Biochemist: The target is a thiol-disulfide isomerase from Tsukamurella: MAVITLLTREGCGMCARAHDELTALRAEVPFDYEQVDVDAPGNTELRGEYGDMLPVVLLDGSTHSYWEVDVRRLRADLAT

The starting binder is a nanobody, numbered sequentially: EVQLVESGGGLVQAGGSLRLSCVASGISSLSYVMAWYRQPPGNERDWVATILGDRTFYADSVKGRFTVSRDNAKNTLYLQMNSLEPEDTATYYCWDTAREIWGQGTLVTVSS

Predicted starting complex, target first:
């Protein structure tokens, strides 16, 4: 089963919208879903790499989109 | 209660190898993104390695010597440490990025 990781930060409006979109998509297409707060104590490498581009969507560890969820492309990629 | 437990630490001669394990209990699986840190005596915790599925990333000081891996069937994260140097002496911790929990640590001592 594919794994979607949402890199996020508290107080980020675009991150909240991305979470809502992924939650809605998950009702249509099954995937494992995790959220990672880049500001958590052990996430400093992730914050350095991605912190200026949030939200970041990773599909099985690979960057799928920055600043948004590309819902149409993600749905297509999950179908294969 | 959720716990991460590291093991495999010990005393080893410079040039030697160790494999560390990190096992989760109280949860069904490790997060997809996991990391290793180490804390040398009297110093702060330093990032060592991160695994995101089949992609891996390493601090410059350990590249080519350390390999992070995981076995999802065993719910276990590994750190293979080769060509150990005295400067690798530290308590090693695993970190679950999504659950935001540290392991208890395992001490590695590398003697010259």
């Amino acid at each position: 089963m594919a794994v979607i990781t949402l890199l996020t930060r508290e107080g980020c409006g675009m991150c909240a919208r991305a979470h809502d979109e992924l939650t809605a998509l998950r009702a249509e297409v099954p995937f494992d879903y995790e959220q990672v707060d880049v500001d958590a104590p052990g996430n400093t490498e992730l914050r350095g790499e991605y912190g200026d581009m949030l939200p970041v969507v990773l599909l099985d560890g690979s960057t799928h989109s920055y600043w948004e969820v590309d819902v149409r492309r993600l749905r297509a990629d999950l179908a294969t | 209660e959720v716990q991460l437990v590291e093991s495999g630490g010990g005393l080893v001669q410079a040039g030697g190898s160790l494999r560390l394990s990190c096992v989760a209990s109280g949860i069904s699986s490790l997060s997809y993104v996991m990391a290793w840190y180490r804390q040398p005596p009297g110093n702060e915790r330093d990032w060592v390695a991160t695994i995101l599925g089949d992609r891996t990333f390493y601090a410059d000081s350990v590249k080519g010597r350390f390999t992070v891996s995981r076995d999802n069937a065993k719910n276990t994260l590994y750190l293979q440490m080769n060509s150990l140097e005295p400067e690798d002496t530290a308590t090693y911790y695993c970190w679950d990025t999504a659950r935001e929990i540290w392991g208890q640590g395992t001490l590695v001592t590398v003697s010259s």

Structural biologist: The structures and effects on binding are all computed, not measured, so they may be mistaken.

Biochemist: The first mutant is V33T, in the binder's CDR1. The valine only grazes target T5, E34 and L46. What happens?

Structural biologist: The swap is predicted to be damaging. T33 gains a hydrogen bond from its backbone to target E34, but in these surroundings that may not repay the cost of burying a hydroxyl. The start remains the current lead.

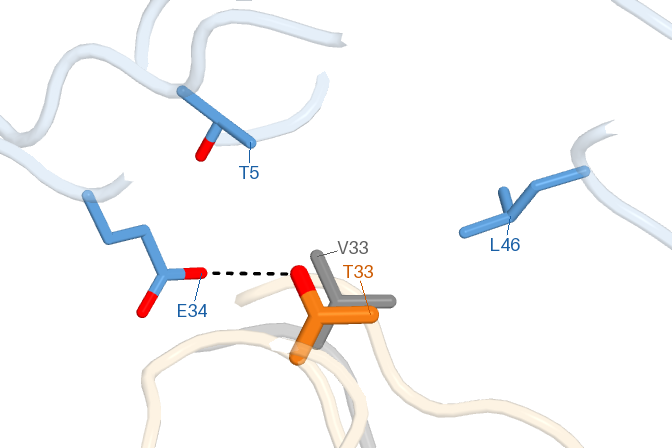
V33T near target T5, E34 and L46, with the old side chain gray, the new one orange and target residues blue. These views use one predicted model apiece and draw its polar contacts as dashes; the text follows the consensus of the predictions, so the two can differ.

Biochemist: What about S31N with Y32D? S31 brushes target E34. Y32 rests against target V3 and D60, hydrogen-bonds to D60's backbone, and uses its own backbone to bond to E34.

Structural biologist: That pair is predicted to be damaging. N31 settles against target E34, and the new aspartate bonds to target G61's backbone. However, it also sits near target D60, so charge repulsion may contribute.

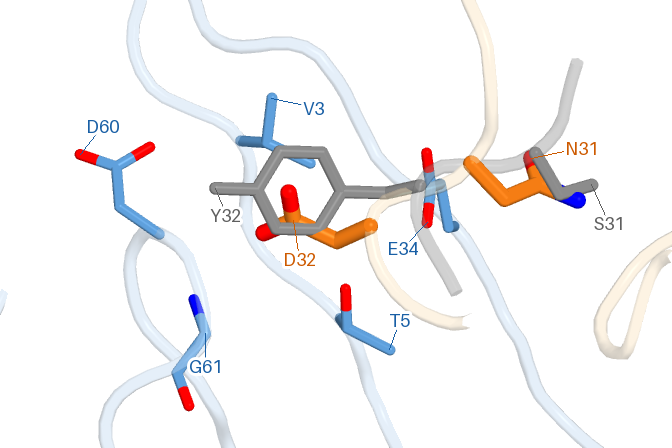
Y32D and S31N beside target V3, E34, D60 and G61.

Biochemist: And S31R, R55Y and T97F? S31 skims target E34, and R55 in CDR2 bonds to target G61's backbone. T97 in CDR3 nestles among target V36, N43 and L46, its backbone bonding to N43.

Structural biologist: Severely damaging, by prediction. R31 forms a salt bridge with target E34, but the pose shifts, and the hydrogen bonds from binder positions 32, 55 and 97 disappear. The phenylalanine may be too bulky, though its effect isn't isolated.

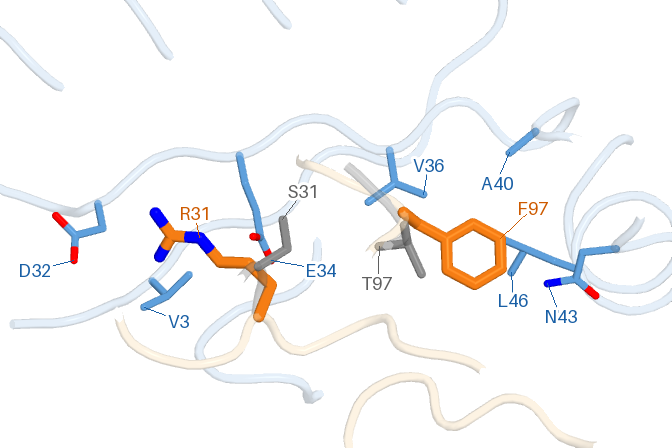
T97F and S31R with target E34, V36, N43 and L46.

Biochemist: G53 in CDR2 has no lasting contact with the target. How does G53A fare?

Structural biologist: It is predicted to be advantageous and becomes the current lead. A53 lies against target G61, their backbones hydrogen-bonded, while binder V33 meets target L46 and binder L52 meets target Y50. Some hydrogen bonds elsewhere go, but alanine is less flexible than glycine and may steady the loop.

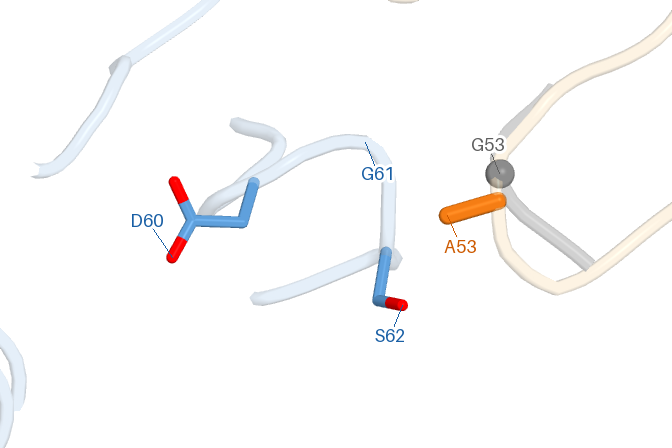
G53A near target D60, G61 and S62, with the old binder overlaid on the new pose.

Biochemist: Next are Y32L and A98V. Y32 now touches target V3, D60 and G61 and bonds to E34, which A98 in CDR3 also contacts.

Structural biologist: Together they are predicted to be damaging. Both positions keep their contacts with target E34, but L32 misses G61, and binder A53 loses its backbone bond. The loops may be seated less snugly.

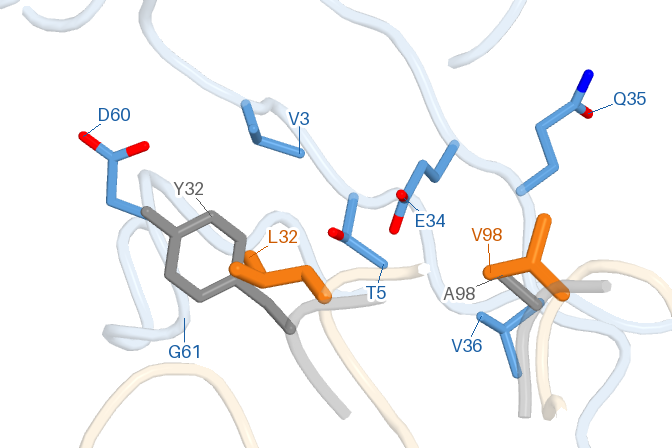
Y32L and A98V among target V3, E34, D60 and G61.

Biochemist: How about S31F, T50M and A53L? S31 lightly touches target E34, binder T50 just reaches target E45 and L46, and A53 bonds to target G61.

Structural biologist: This mutant is predicted to be highly damaging. M50 presses on target L46 and L53 on target D60 and G61, yet the backbone bonds at binder positions 32 and 53 vanish. Added bulk might hold the backbones apart.

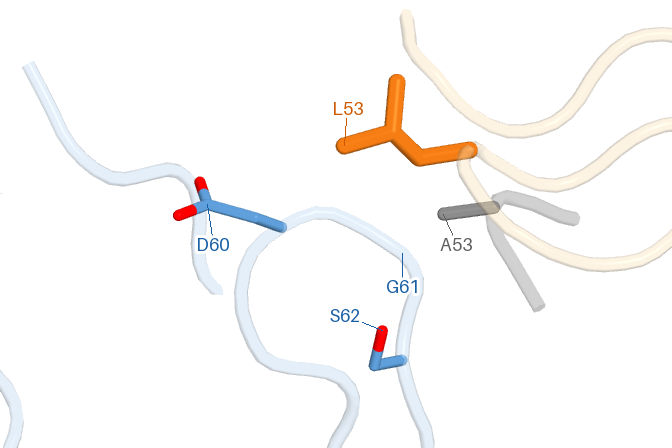
A53L beside target D60, G61 and S62.

Biochemist: Suppose T97F comes with A98V. T97 sits against target V36, N43 and L46, and A98 against target E34.

Structural biologist: The prediction is strongly damaging, with no reliable pose from which to read contacts. Each swap has appeared in an earlier losing mutant, suggesting that this stretch of CDR3 has little spare room.

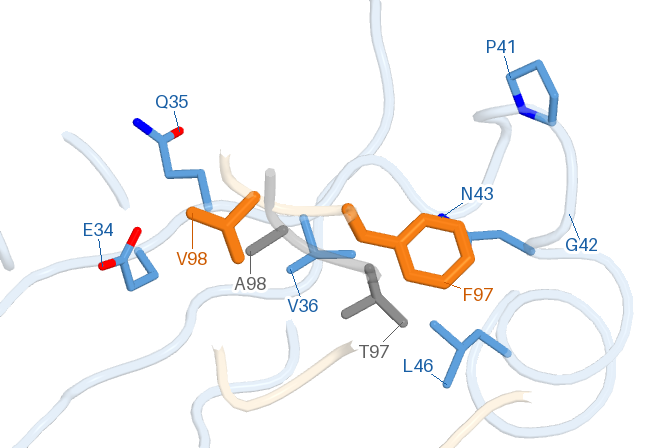
T97F and A98V with target E34, V36, N43 and L46.

Biochemist: And L52G with A98I? Binder L52 leans on target Y50 and L58, and A98 on target E34.

Structural biologist: That is also predicted to be very damaging, and the binder's placement is uncertain. Glycine removes a hydrophobic side chain, while isoleucine adds branched bulk. Either could be responsible.

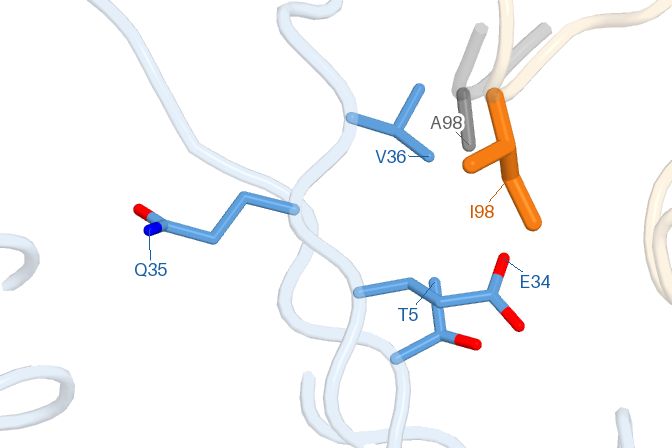
A98I near target T5, E34, Q35 and V36.

Biochemist: D54 in CDR2 touches target S62 and hydrogen-bonds to the backbone of target T63. What does D54Y do?

Structural biologist: It is predicted to be damaging. Y54 lies on target D60 instead, while binder Y32 leaves D60 and G61 for target D32 and E34. The new ring may displace its neighbor as well as sacrificing a hydrogen bond.

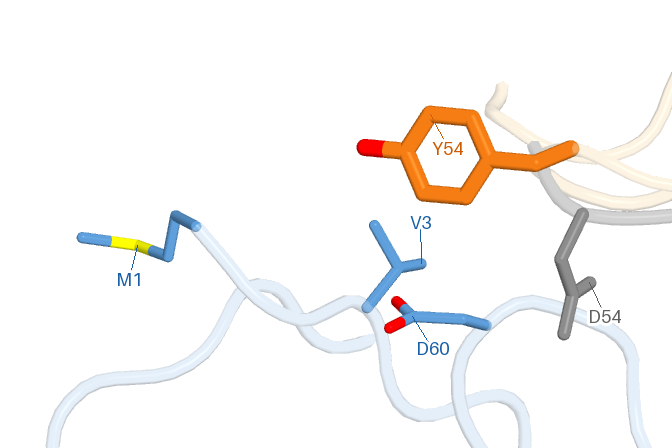
D54Y with target M1, V3 and D60, the old binder overlaid on the new pose.

Biochemist: What of A53H and R55N? A53 bonds to target G61. In the current lead, R55 forms a salt bridge with target E49 and a hydrogen bond with target Y50.

Structural biologist: They are predicted to be heavily damaging. H53 bonds to target D60's backbone instead, and N55 only grazes G61. Asparagine lacks arginine's reach and charge, which plausibly matters, although the larger histidine could share the blame.

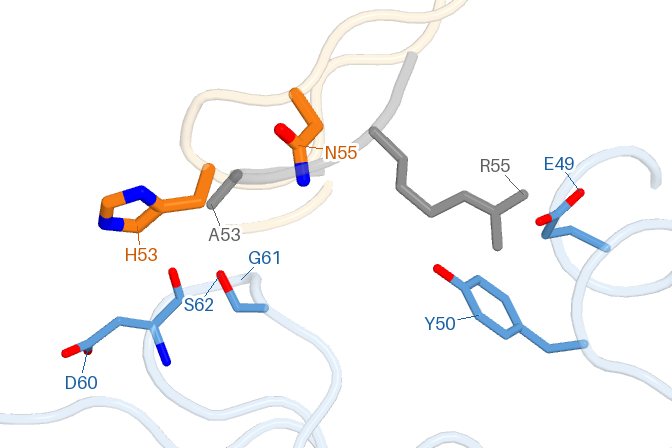
A53H and R55N near target E49, Y50, D60 and G61.

Biochemist: Now take Y32S, V33T and R99K. Y32 covers target V3, D60 and G61 and bonds to E34, V33 touches target L46, and R99 has no stable partner.

Structural biologist: This combination is predicted to be advantageous, so it joins G53A in the current lead. S32 keeps the backbone bond to target E34 and adds a side-chain bond. T33 still touches target L46, and K99 remains unengaged. Since V33T alone hurt the starting design, either its surroundings matter or the other swaps outweigh it.

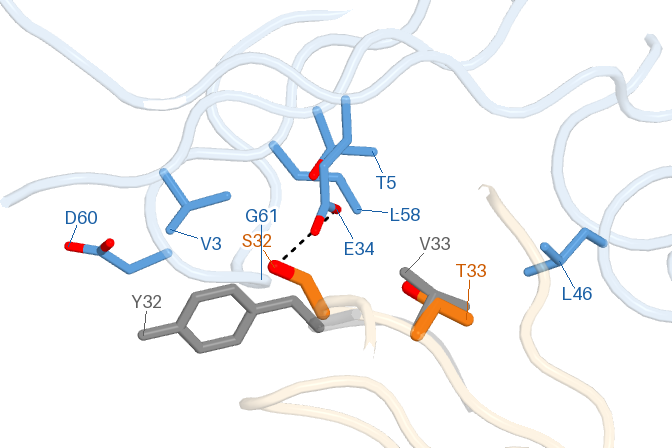
Y32S and V33T among target V3, E34, L46 and D60.

Biochemist: What follows from S31T, T97S and E100D? S31 brushes target E34, and T97 contacts target V36, N43 and L46. E100 in CDR3 rests on target A40, near the like-charged D37.

Structural biologist: Conservative as they look, they are predicted to be severely damaging. No dependable pose emerges, so contacts can't explain it. Shortening CDR3 side chains together might remove too much packing.

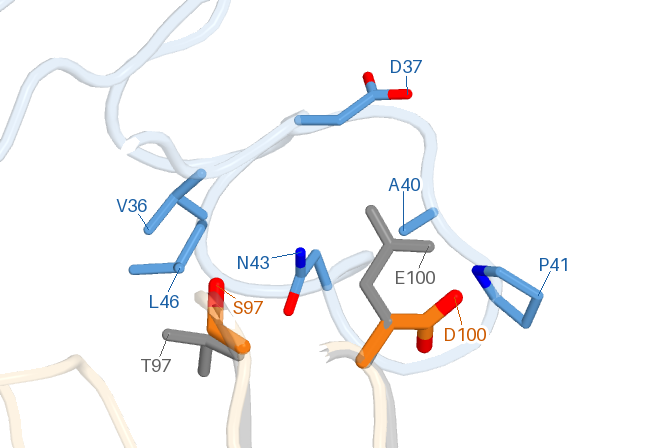
T97S and E100D near target V36, D37, A40 and N43, with the mutant overlaid on the earlier design's pose.

Biochemist: And L52F with W95F? L52 touches target Y50. W95 in CDR3 lies against target G42 and hydrogen-bonds to its backbone and to N43.

Structural biologist: The pair is predicted to be very damaging, leaving no trustworthy pose. Phenylalanine lacks tryptophan's ring NH donor, a plausible cause, though crowding at binder position 52 is possible too.

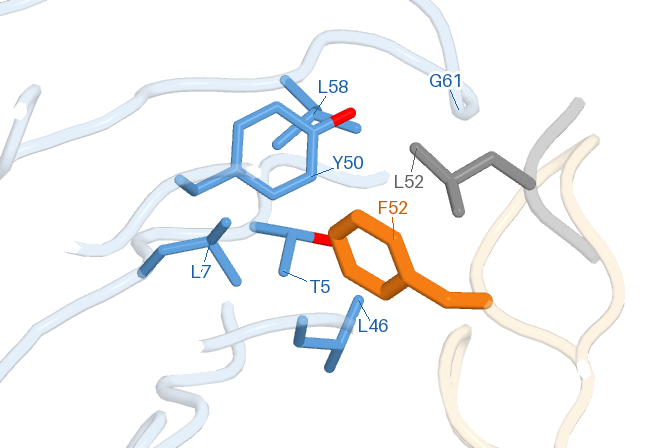
L52F beside target L46, Y50 and L58.

Biochemist: E100H would remove the binder's negative charge beside target D37 and A40. How does that come out?

Structural biologist: Strongly damaging, according to the prediction, and the binder can't be placed with confidence. Glutamate apparently contributes something that outweighs any repulsion, but the contacts don't reveal what.

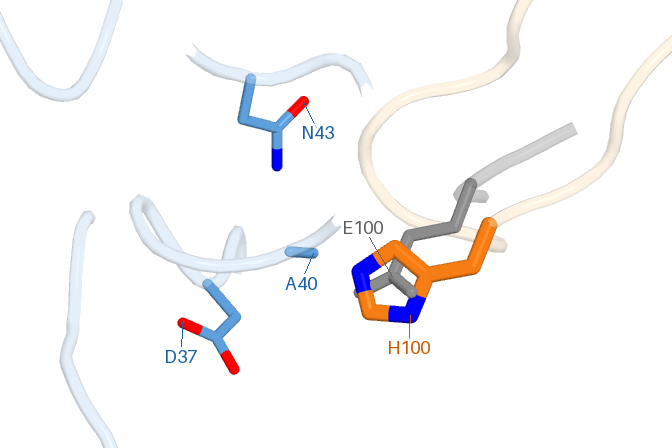
E100H with target D37, A40 and N43.

Biochemist: Binder T33 rests on target L46. What about T33L?

Structural biologist: That swap is predicted to be damaging. Leucine reaches target L58 as well as L46, but binder T97 loses its packing against target N43. A longer side chain here may nudge CDR3 out of place.

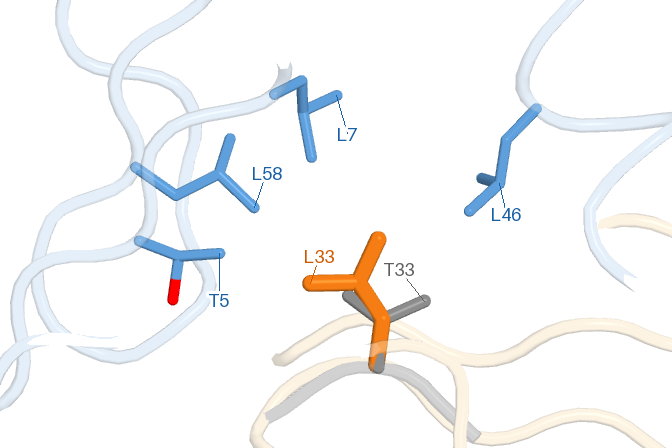
T33L among target T5, L7, L46 and L58.

Biochemist: Then S31Y with S32D? S31 just reaches target E34, while S32 bonds to it through backbone and side chain.

Structural biologist: A highly damaging effect is predicted. The pose shifts, with Y31 on target V3 and D60, and binder Y37 loses hold of target G42. The new aspartate gives up target E34 and lies near the target's own D32, so this acidic patch probably repels it.

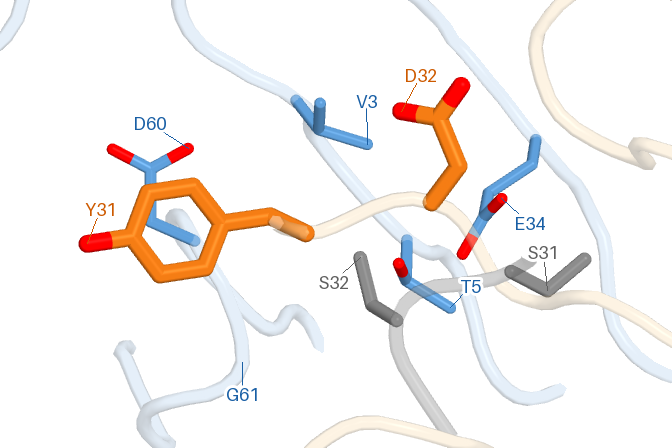
S32D and S31Y near target V3, E34 and D60.

Biochemist: L30 in CDR1 makes only glancing contact with target E34. What does L30M change?

Structural biologist: It is predicted to be severely damaging. M30 finds no consistent partner, and binder T33, L52 and A53 lose interactions with target L46, Y50 and G61, respectively. Its own contacts explain little, but leucine may support the loop's shape.

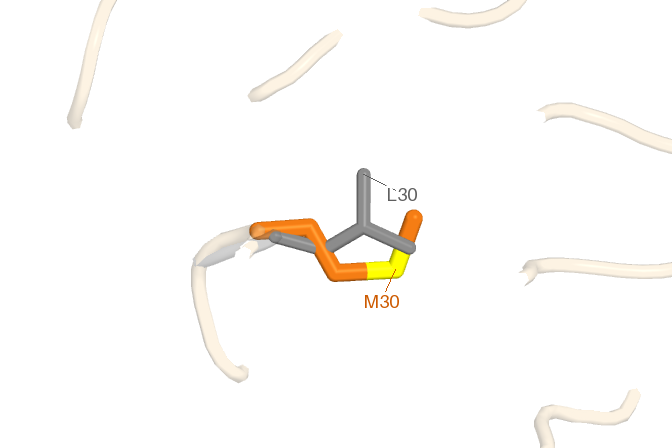
L30M, with the old binder overlaid on the new pose and no target residue close enough to draw.

Biochemist: How about E100G, removing the binder side chain that lies on target A40 near D37?

Structural biologist: That is predicted to be very damaging. G100 makes no lasting contact, binder R55 loses its bond to target Y50, and binder T97 its packing on target N43. Taken with E100H, this suggests that glutamate helps position CDR3.

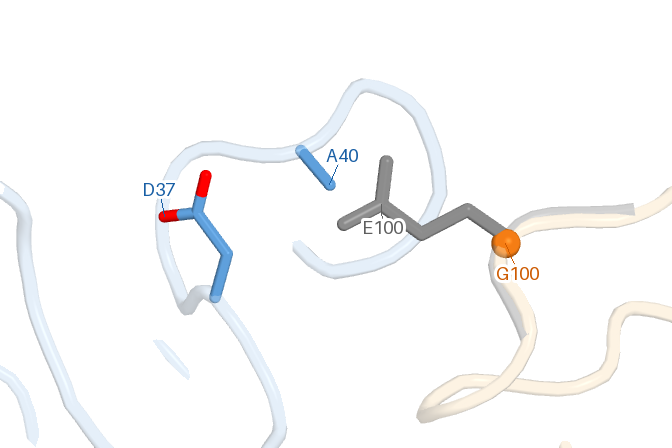
E100G beside target D37 and A40.

Biochemist: And F57L with T97S? F57 in CDR2 lies against target E45 and E49. T97 contacts target V36, N43 and L46, with its backbone bonded to N43.

Structural biologist: This mutant is predicted to be advantageous and becomes the current lead. L57 only skims target E49, but S97 adds a side-chain bond to target N43 alongside the backbone one. Binder T33 trades target L46 for V36 and bonds to E34, as binder S32 loses its side-chain bond there. Smaller residues may let the interface resettle, though neither swap can be credited alone.

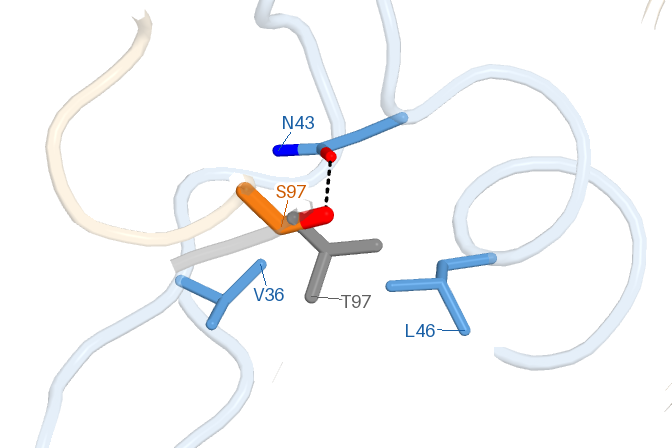
T97S with target V36, N43 and L46.

Biochemist: Which design comes out best overall?

Structural biologist: That one, which is predicted to be far better than the start. It carries Y32S, V33T, G53A, F57L, T97S and R99K: EVQLVESGGGLVQAGGSLRLSCVASGISSLSSTMAWYRQPPGNERDWVATILADRTLYADSVKGRFTVSRDNAKNTLYLQMNSLEPEDTATYYCWDSAKEIWGQGTLVTVSS

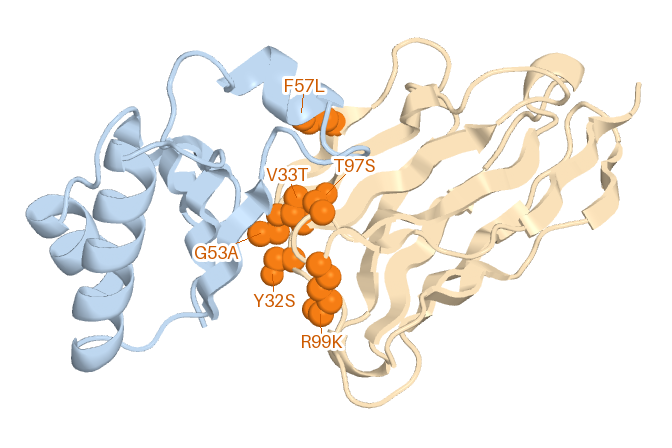
The whole final complex, with the target pale blue, the binder pale orange and side chains that differ from the start as orange spheres.

Biochemist: So what does this target want from a binder?

Structural biologist: The predictions favor a close grip on the target's loop from A40 to N43. In the confidently modelled final interface, the binder's aromatic Y37, W95 and W102 surround target G42, while W95 and S97 hydrogen-bond to target N43. Binder E100 rests on target A40, and framework W47 on E45 in the adjoining target helix.

Along the target's strand, they favor small hydroxyl-bearing residues together at binder positions 32 and 33, bonding to target E34, with alanine at 98 alongside. In CDR2, they favor leucine at 52 against target L46 and L58, alanine at 53 against target V3 and D60, and arginine at 55 reaching target E49, Y50 and G61.

They disfavor aspartate at binder position 32 and bulky residues at 53, 97 or 98, though that evidence comes from combined swaps. Single swaps argue against leucine at 33, tyrosine at 54, and replacing L30 or E100, even though the former hardly meets the target and the latter sits beside a like charge.